A binder for the DUF2442 domain-containing protein from Campylobacterales faced a surface of mixed chemistry. Methionines and aromatic rings, which favor burial, lay alongside acidic side chains and exposed backbone groups, which need polar partners once water is displaced.

The target sequence, possibly one domain of the protein, was: MMLSIIKAEYLDSYKLSIEFSDGRSGIVDLESMVKSFKPFHSLQNKNLFSKFEVDYTIRWSDELDIAPEYLYFKAFENDQNLKPLFDEWGYVA

The starting design was a helical minibinder of 81 residues: MTKKEKLIEYIERAKRKSEIAVEEKKKAYLVGGPARFKIVELVSEIYGVSEEDFLKYLQKKLNNPEKLIEIFEKLKEEVKQ

The two are predicted to dock like this:
């Protein structure tokens, strides 16, 4: 099954509650990304950050979206059972 | 617009996102949006490649945006033939 985002909800700050296509849900904090990644700097404005669309993943515009694999990693990065998957995706070195 | 013409548009979007990841020295987390999924769907539909297999292939390159650029450029050339 292709990993995608089924549902997402803005919580507060830069945090989202995300339901993934595998049935798991988690909270993702994107603060470091919007502050450190130049194309995302406009999303530091929380009014803009909170007004995303879900289209296979979370998307703010045709040019500004996030891989579902990254969101899954950020949601579950402390789950030791998923470490082999994250290693395969290249998110853990 | 034909399926191949649509595919080329999505490849160019995905390639540009990979180029930005290289410029920003970031992992390819921008390359996972709708463009990548549309590429997988269209390549499967046009060429008969398994969607799951091709998606997994691309997933293994998320931390290597330079390689993704190479892959998308080669795919674009194949589609134009």

All structures and effects on binding were computed rather than measured, and may be mistaken. In each round, replacements were made in the best binder so far, called the parent sequence, and the variant was ranked against it.

## Round 1: Tyr29Arg

Binder Tyr29, in a loop, lay against target Met33, Phe37 and Tyr70, and its backbone hydrogen-bonded to that of target Ala67. Tyr29Arg ranked lower. The complex could not be modelled reliably, perhaps because a charged group suited this hydrophobic patch poorly.

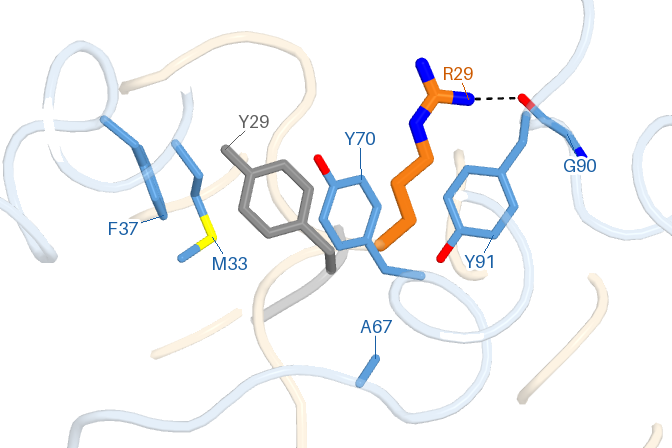
Tyr29Arg, with the old side chain in gray, the new one in orange and target residues, including Met33, Phe37 and Tyr70, in blue. In every panel, a dashed line is a polar contact in that particular model; the description keeps to bonds found in a majority of the models.

## Round 2: Glu24Asp

Glu24Asp shortened an acidic side chain in the first helix that rested on target Phe37 and Pro39. The ranking was essentially unchanged, and the parent sequence was kept. The aspartate only grazed target Lys38 and Pro39, suggesting that close packing was dispensable when the charge remained.

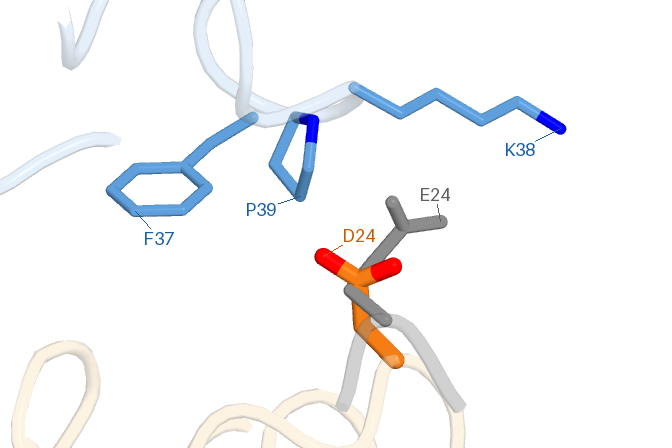
Glu24Asp beside target Phe37, Lys38 and Pro39.

## Round 3: Lys26Pro/Leu62Phe

Two binder loop residues changed in Lys26Pro/Leu62Phe. The lysine had hydrogen-bonded to target Ser36 and touched target Phe37, while the leucine had met target Glu69. The pair ranked lower and gave no dependable bound structure. Either backbone restriction by proline or the bulk of phenylalanine could have been responsible.

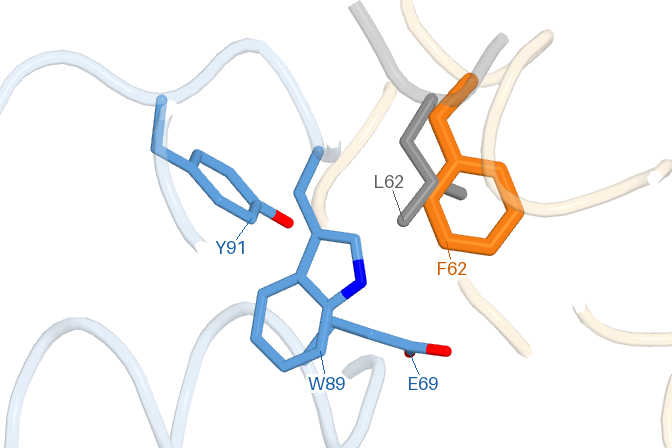
Leu62Phe with target Glu69, Trp89 and Tyr91.

## Round 4: Lys27Leu

Binder Lys27, in a loop, hydrogen-bonded to the backbone of target Gly90 and leaned on target Tyr91. Lys27Leu ranked about level with the parent sequence and was not adopted. Leucine only brushed those residues, and binder Lys17 lost its packing against target Glu63, so these contacts apparently contributed little.

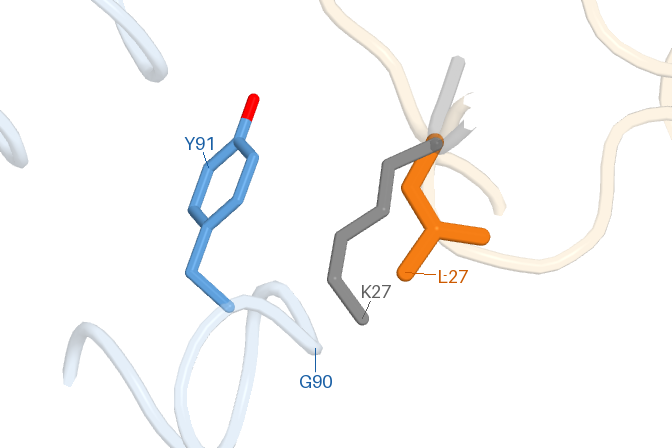
Lys27Leu near target Gly90 and Tyr91.

## Round 5: Gly33Gln

Gly33Gln added a side chain to a loop residue in marginal contact with target Thr57 and Asp65. The variant ranked lower, and its placement on the target was uncertain. The loop may have needed glycine's small size or its backbone freedom.

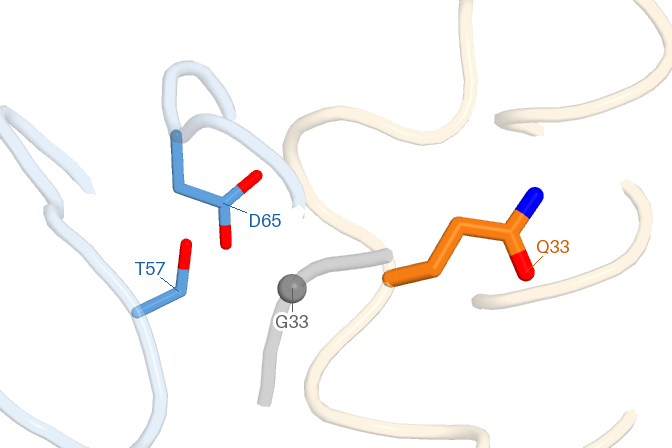
Gly33Gln with target Thr57 and Asp65.

## Round 6: Tyr29Phe

Tyr29Phe removed the hydroxyl from the ring that contacted target Met33, Phe37 and Tyr70. The rank hardly moved, and the parent sequence stood. Phenylalanine met target Phe37, Phe40 and Tyr70 and kept the backbone bond to target Ala67, although binder Lys17 no longer lay against target Glu63. The hydroxyl appeared unnecessary in these nonpolar surroundings.

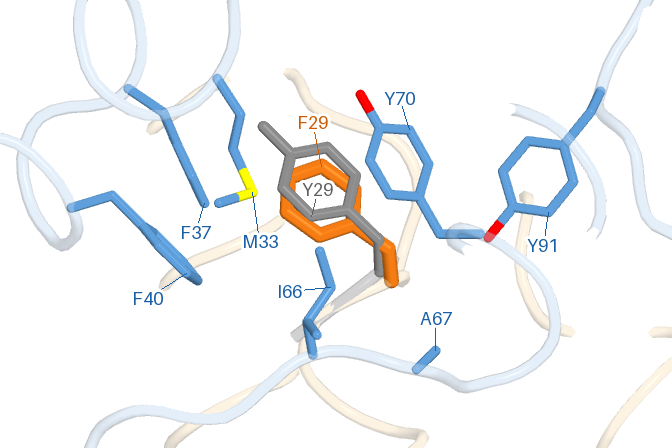
Tyr29Phe among target Met33, Phe37, Phe40 and Tyr70.

## Round 7: Tyr29Ser/Gln59Tyr

Tyr29Ser/Gln59Tyr took that ring out of the hydrophobic patch and replaced a third-helix glutamine that touched and hydrogen-bonded to target Glu69. Together the replacements ranked lower, and no trustworthy complex emerged. Lost nonpolar surface was a plausible cause, but the new tyrosine could also have interfered.

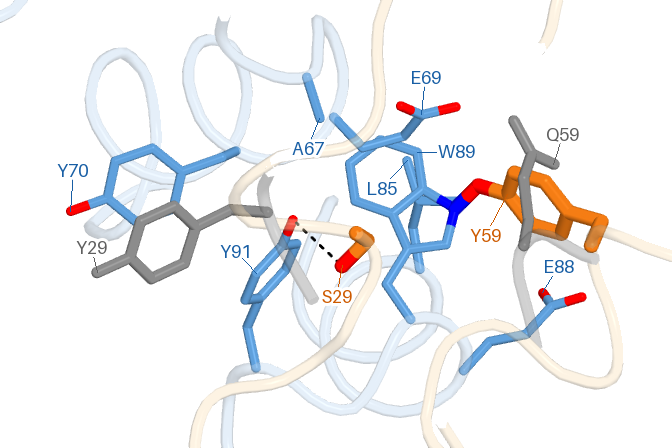
Tyr29Ser/Gln59Tyr with target Ala67, Glu69, Tyr70 and Trp89.

## Round 8: Gly32Tyr/Leu62Phe

Gly32Tyr/Leu62Phe put aromatic rings at two loop positions. The glycine had skimmed target Thr57, Ala67 and Pro68, and the leucine had contacted target Glu69. This combination ranked lower, with no well-defined binding arrangement. Crowding was possible at either position; Leu62Phe was shared with round 3, but neither round isolated it.

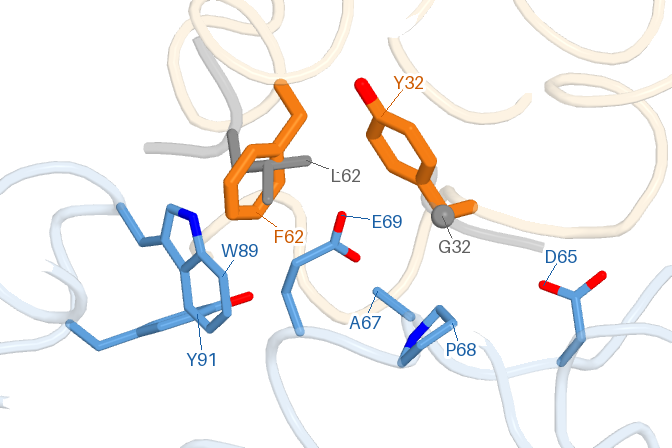
Gly32Tyr/Leu62Phe with target Ala67, Pro68, Glu69 and Trp89.

## Round 9: Tyr29Pro/Pro34Lys

Tyr29Pro/Pro34Lys replaced the tyrosine on the hydrophobic patch and a second-helix proline that lay against target Asp55, Arg59 and Asp65. The variant ranked far higher and became the parent sequence.

Binder Pro29 nestled among target Met33, Phe37, Phe40 and Tyr70, retaining the backbone bond to target Ala67. Binder Lys34 formed a salt bridge with target Asp55, touched target Tyr56 and hydrogen-bonded through its backbone to target Asp65. Binder Leu30 also gained contact with target Pro39. Proline may have stiffened the loop while keeping it nonpolar, and lysine supplied both a complementary charge and a backbone NH, which proline lacks. Neither replacement was tested alone, so the credit could not be divided.

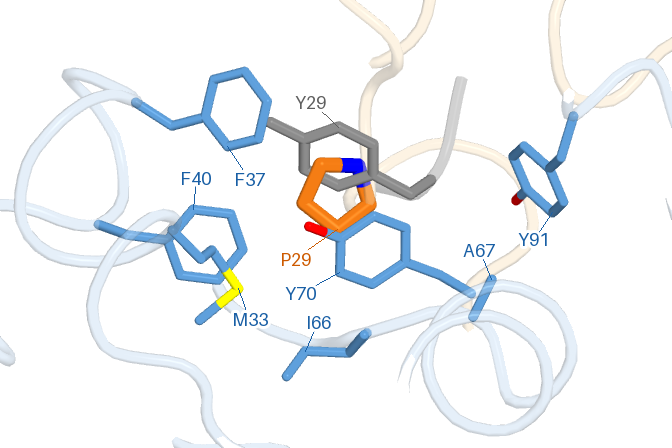
Tyr29Pro among target Met33, Phe37, Phe40 and Tyr70.

## Round 10: Gln59Arg

Gln59Arg placed a positive charge where glutamine had hydrogen-bonded to target Glu69. It ranked lower. Arginine made a salt bridge with that glutamate and reached target Trp89, but binder Lys17, Lys60 and Asn63 lost contacts with target Asp62, Glu88 and Gly90, respectively. Accommodating the longer side chain probably cost more than the ion pair returned.

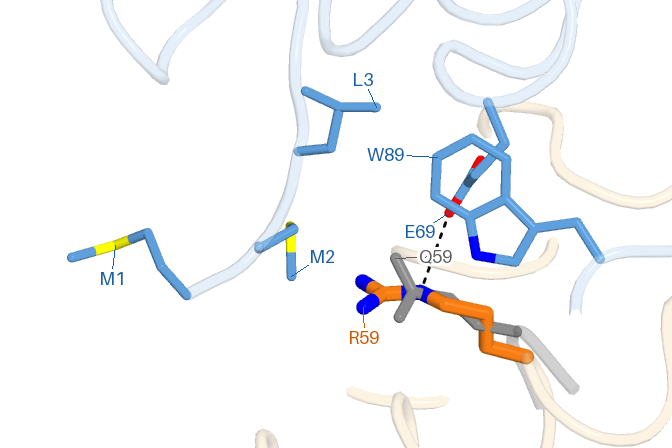
Gln59Arg with target Met2, Glu69 and Trp89.

## Round 11: Glu24Lys

Binder Glu24 now rested against target Lys38 and Pro39, and Glu24Lys reversed its charge. The result ranked far lower. The new lysine contacted only target Phe37, consistent with repulsion from target Lys38.

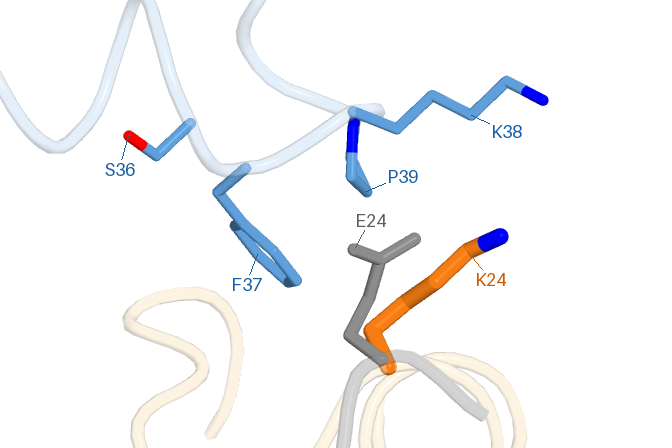
Glu24Lys beside target Phe37, Lys38 and Pro39.

## Round 12: Phe37Lys

The binder's own Phe37, in the second helix, touched target Met2, Tyr56 and Pro68. Phe37Lys ranked higher and was carried forward. Lysine still lay along target Met2 and Tyr56. Binder Arg36 gained a hydrogen bond to target Tyr56, binder Leu62 reached target Trp89, and binder Lys34 shifted its packing from target Tyr56 to target Arg59. A flexible chain may have let its neighbors settle, while its charge suited a generally acidic surface.

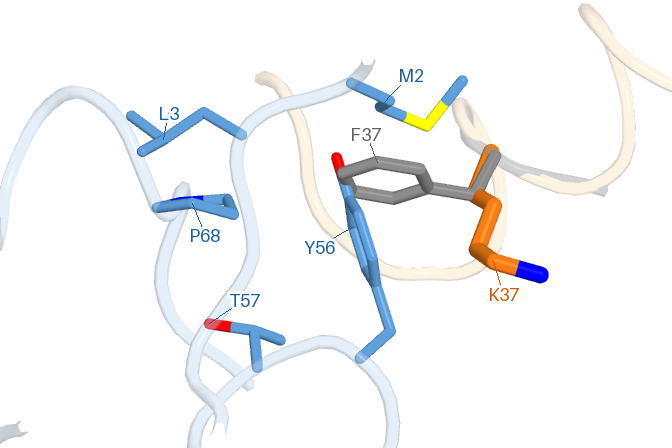
Phe37Lys with target Met2, Tyr56 and Pro68.

## Round 13: Lys61Tyr

Lys61Tyr altered a third-helix residue that had no persistent contact with the target. Ranking higher, this variant became the parent sequence. Tyrosine made no lasting contact either, and binder Ala28 and Lys60 lost their packing against target Phe37 and Glu88, respectively. The contacts did not explain the gain.

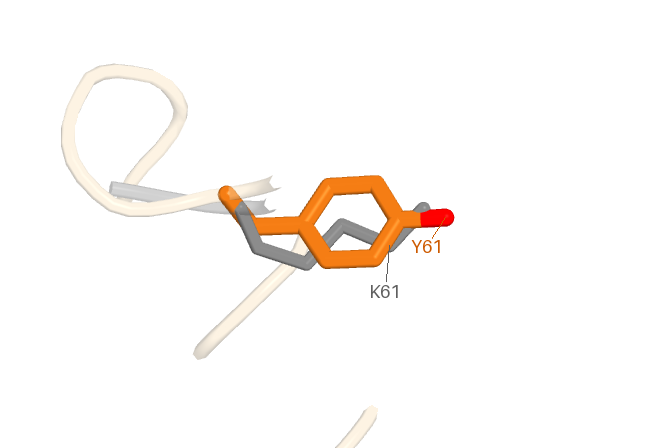
Lys61Tyr, with no target residue close enough to be drawn.

## Round 14: Glu24Leu/Leu55Ile

Binder Glu24 now contacted target Phe37, Lys38 and Pro39 and hydrogen-bonded to that lysine's backbone, while binder Leu55, in the third helix, touched target Met2. Glu24Leu/Leu55Ile ranked lower. Isoleucine preserved the methionine contact, but the new leucine retained only target Pro39. Binder Arg13 and Lys17 lost their bonds to target Asp62, and binder Ile20 left target Pro39. These losses pointed toward the first helix without excluding an effect of isoleucine.

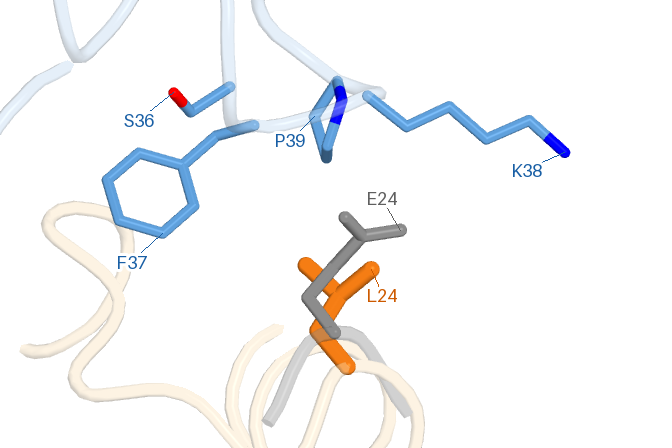
Glu24Leu beside target Phe37, Lys38 and Pro39.

## Round 15: Lys17Tyr

In the first helix, binder Lys17 formed a salt bridge with target Asp65, touched target Glu63 and hydrogen-bonded to the backbone of target Asp62. With Lys17Tyr, the design ranked lower. Tyrosine contacted target Glu63 and bonded to its backbone, but the salt bridge disappeared, as did that between binder Arg13 and target Asp62. This acidic loop seemed to prefer a positive partner.

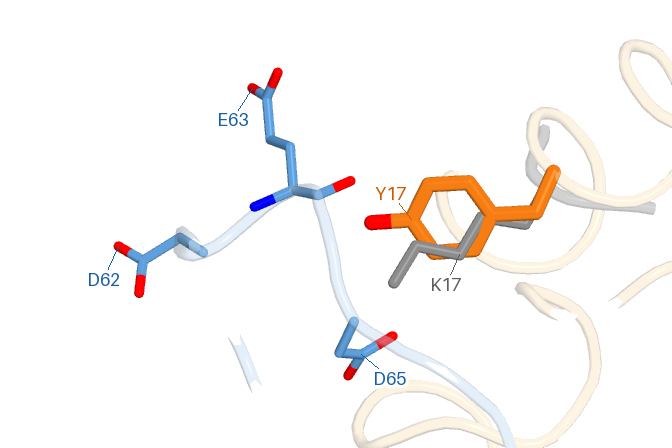
Lys17Tyr facing target Asp62, Glu63 and Asp65.

## Round 16: Lys56Arg

Lys56Arg conserved the charge of a third-helix residue that scarcely reached target Glu88. No clear change in rank followed, and lysine was retained. Arginine formed a salt bridge with that glutamate, and binder Gln59 gained packing against target Glu69. The ion pair may only have repaid the cost of displacing water.

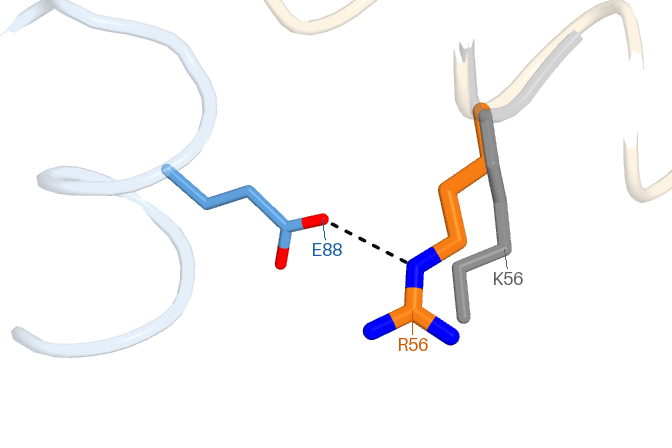
Lys56Arg with target Glu88.

## Round 17: Glu24Lys

Glu24Lys was repeated in the current parent sequence, where the glutamate spanned target Phe37, Lys38 and Pro39. It ranked lower here too. The lysine made only glancing contact with target Lys38 and lacked the hydrogen bond to its backbone. A new salt bridge between binder Arg16 and target Glu63 apparently could not offset the charge reversal.

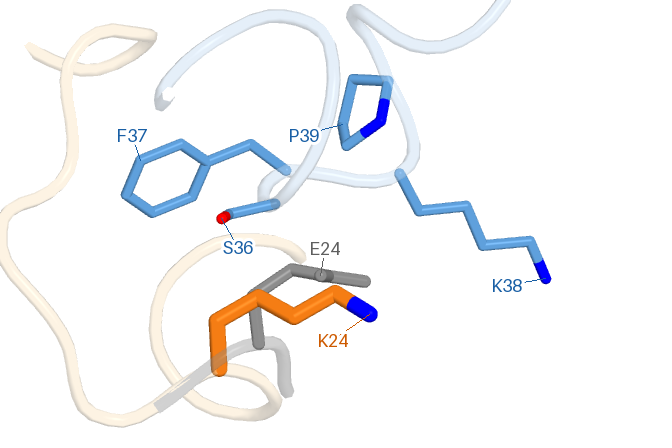
Glu24Lys with target Ser36, Phe37, Lys38 and Pro39.

## Round 18: Glu24Met

Glu24Met exchanged the same glutamate, bonded to the backbone of target Lys38, for an uncharged chain of similar length. The replacement ranked lower. Methionine kept the packing against target Phe37, Lys38 and Pro39 but lost the hydrogen bond, implying that the carboxylate mattered more than shape.

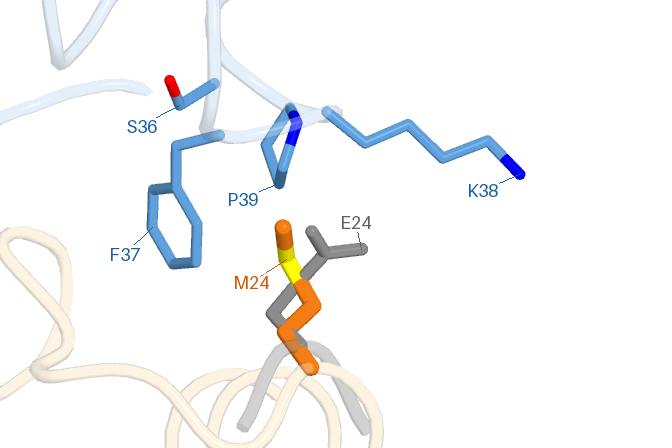
Glu24Met beside target Phe37, Lys38 and Pro39.

## Round 19: Glu24Leu

Glu24Leu, now made alone, put a branched hydrocarbon where glutamate had met target Phe37, Lys38 and Pro39. The design ranked lower. Leucine touched only target Pro39, binder Arg13 and Lys17 again lost their bonds to target Asp62, and binder Leu30 parted from target Leu64. This replacement could therefore account for round 14, and the glutamate probably helped to position the first helix.

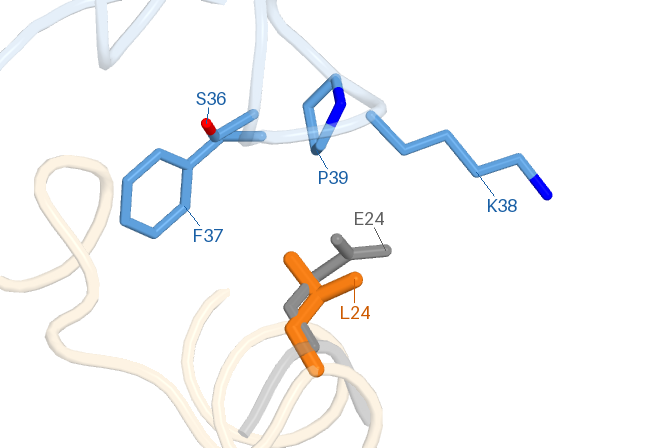
Glu24Leu with target Ser36, Phe37, Lys38 and Pro39.

The best design overall, Tyr29Pro/Pro34Lys/Phe37Lys/Lys61Tyr, ranked far higher than the start and had a confidently predicted interface. Its sequence was: MTKKEKLIEYIERAKRKSEIAVEEKKKAPLVGGKARKKIVELVSEIYGVSEEDFLKYLQKYLNNPEKLIEIFEKLKEEVKQ

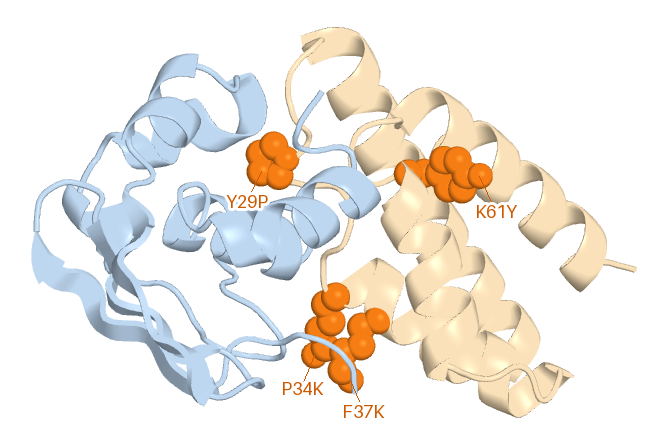
The final complex, with the target in pale blue, the binder in pale orange and side chains that differ from the start as orange spheres.

The predictions favored a nonpolar binder loop flanked by charged partners. Binder Pro29 and Leu30 covered the patch around target Phe37 and Phe40, with a backbone bond from the proline to target Ala67. Binder Arg13, Lys17, Lys34 and Arg36 paired with target Asp62, Asp65, Asp55 and Glu69, respectively. Elsewhere on the binder, the rankings favored an acid at position 24, lysine over phenylalanine at 37, glutamine over arginine at 59 and, for no evident reason, tyrosine at 61.

The predictions argued against positive or nonpolar side chains at binder position 24, arginine at 29, glutamine in place of Gly33 and tyrosine in place of Lys17. They also gave no reward for a salt bridge gained at the expense of contacts elsewhere.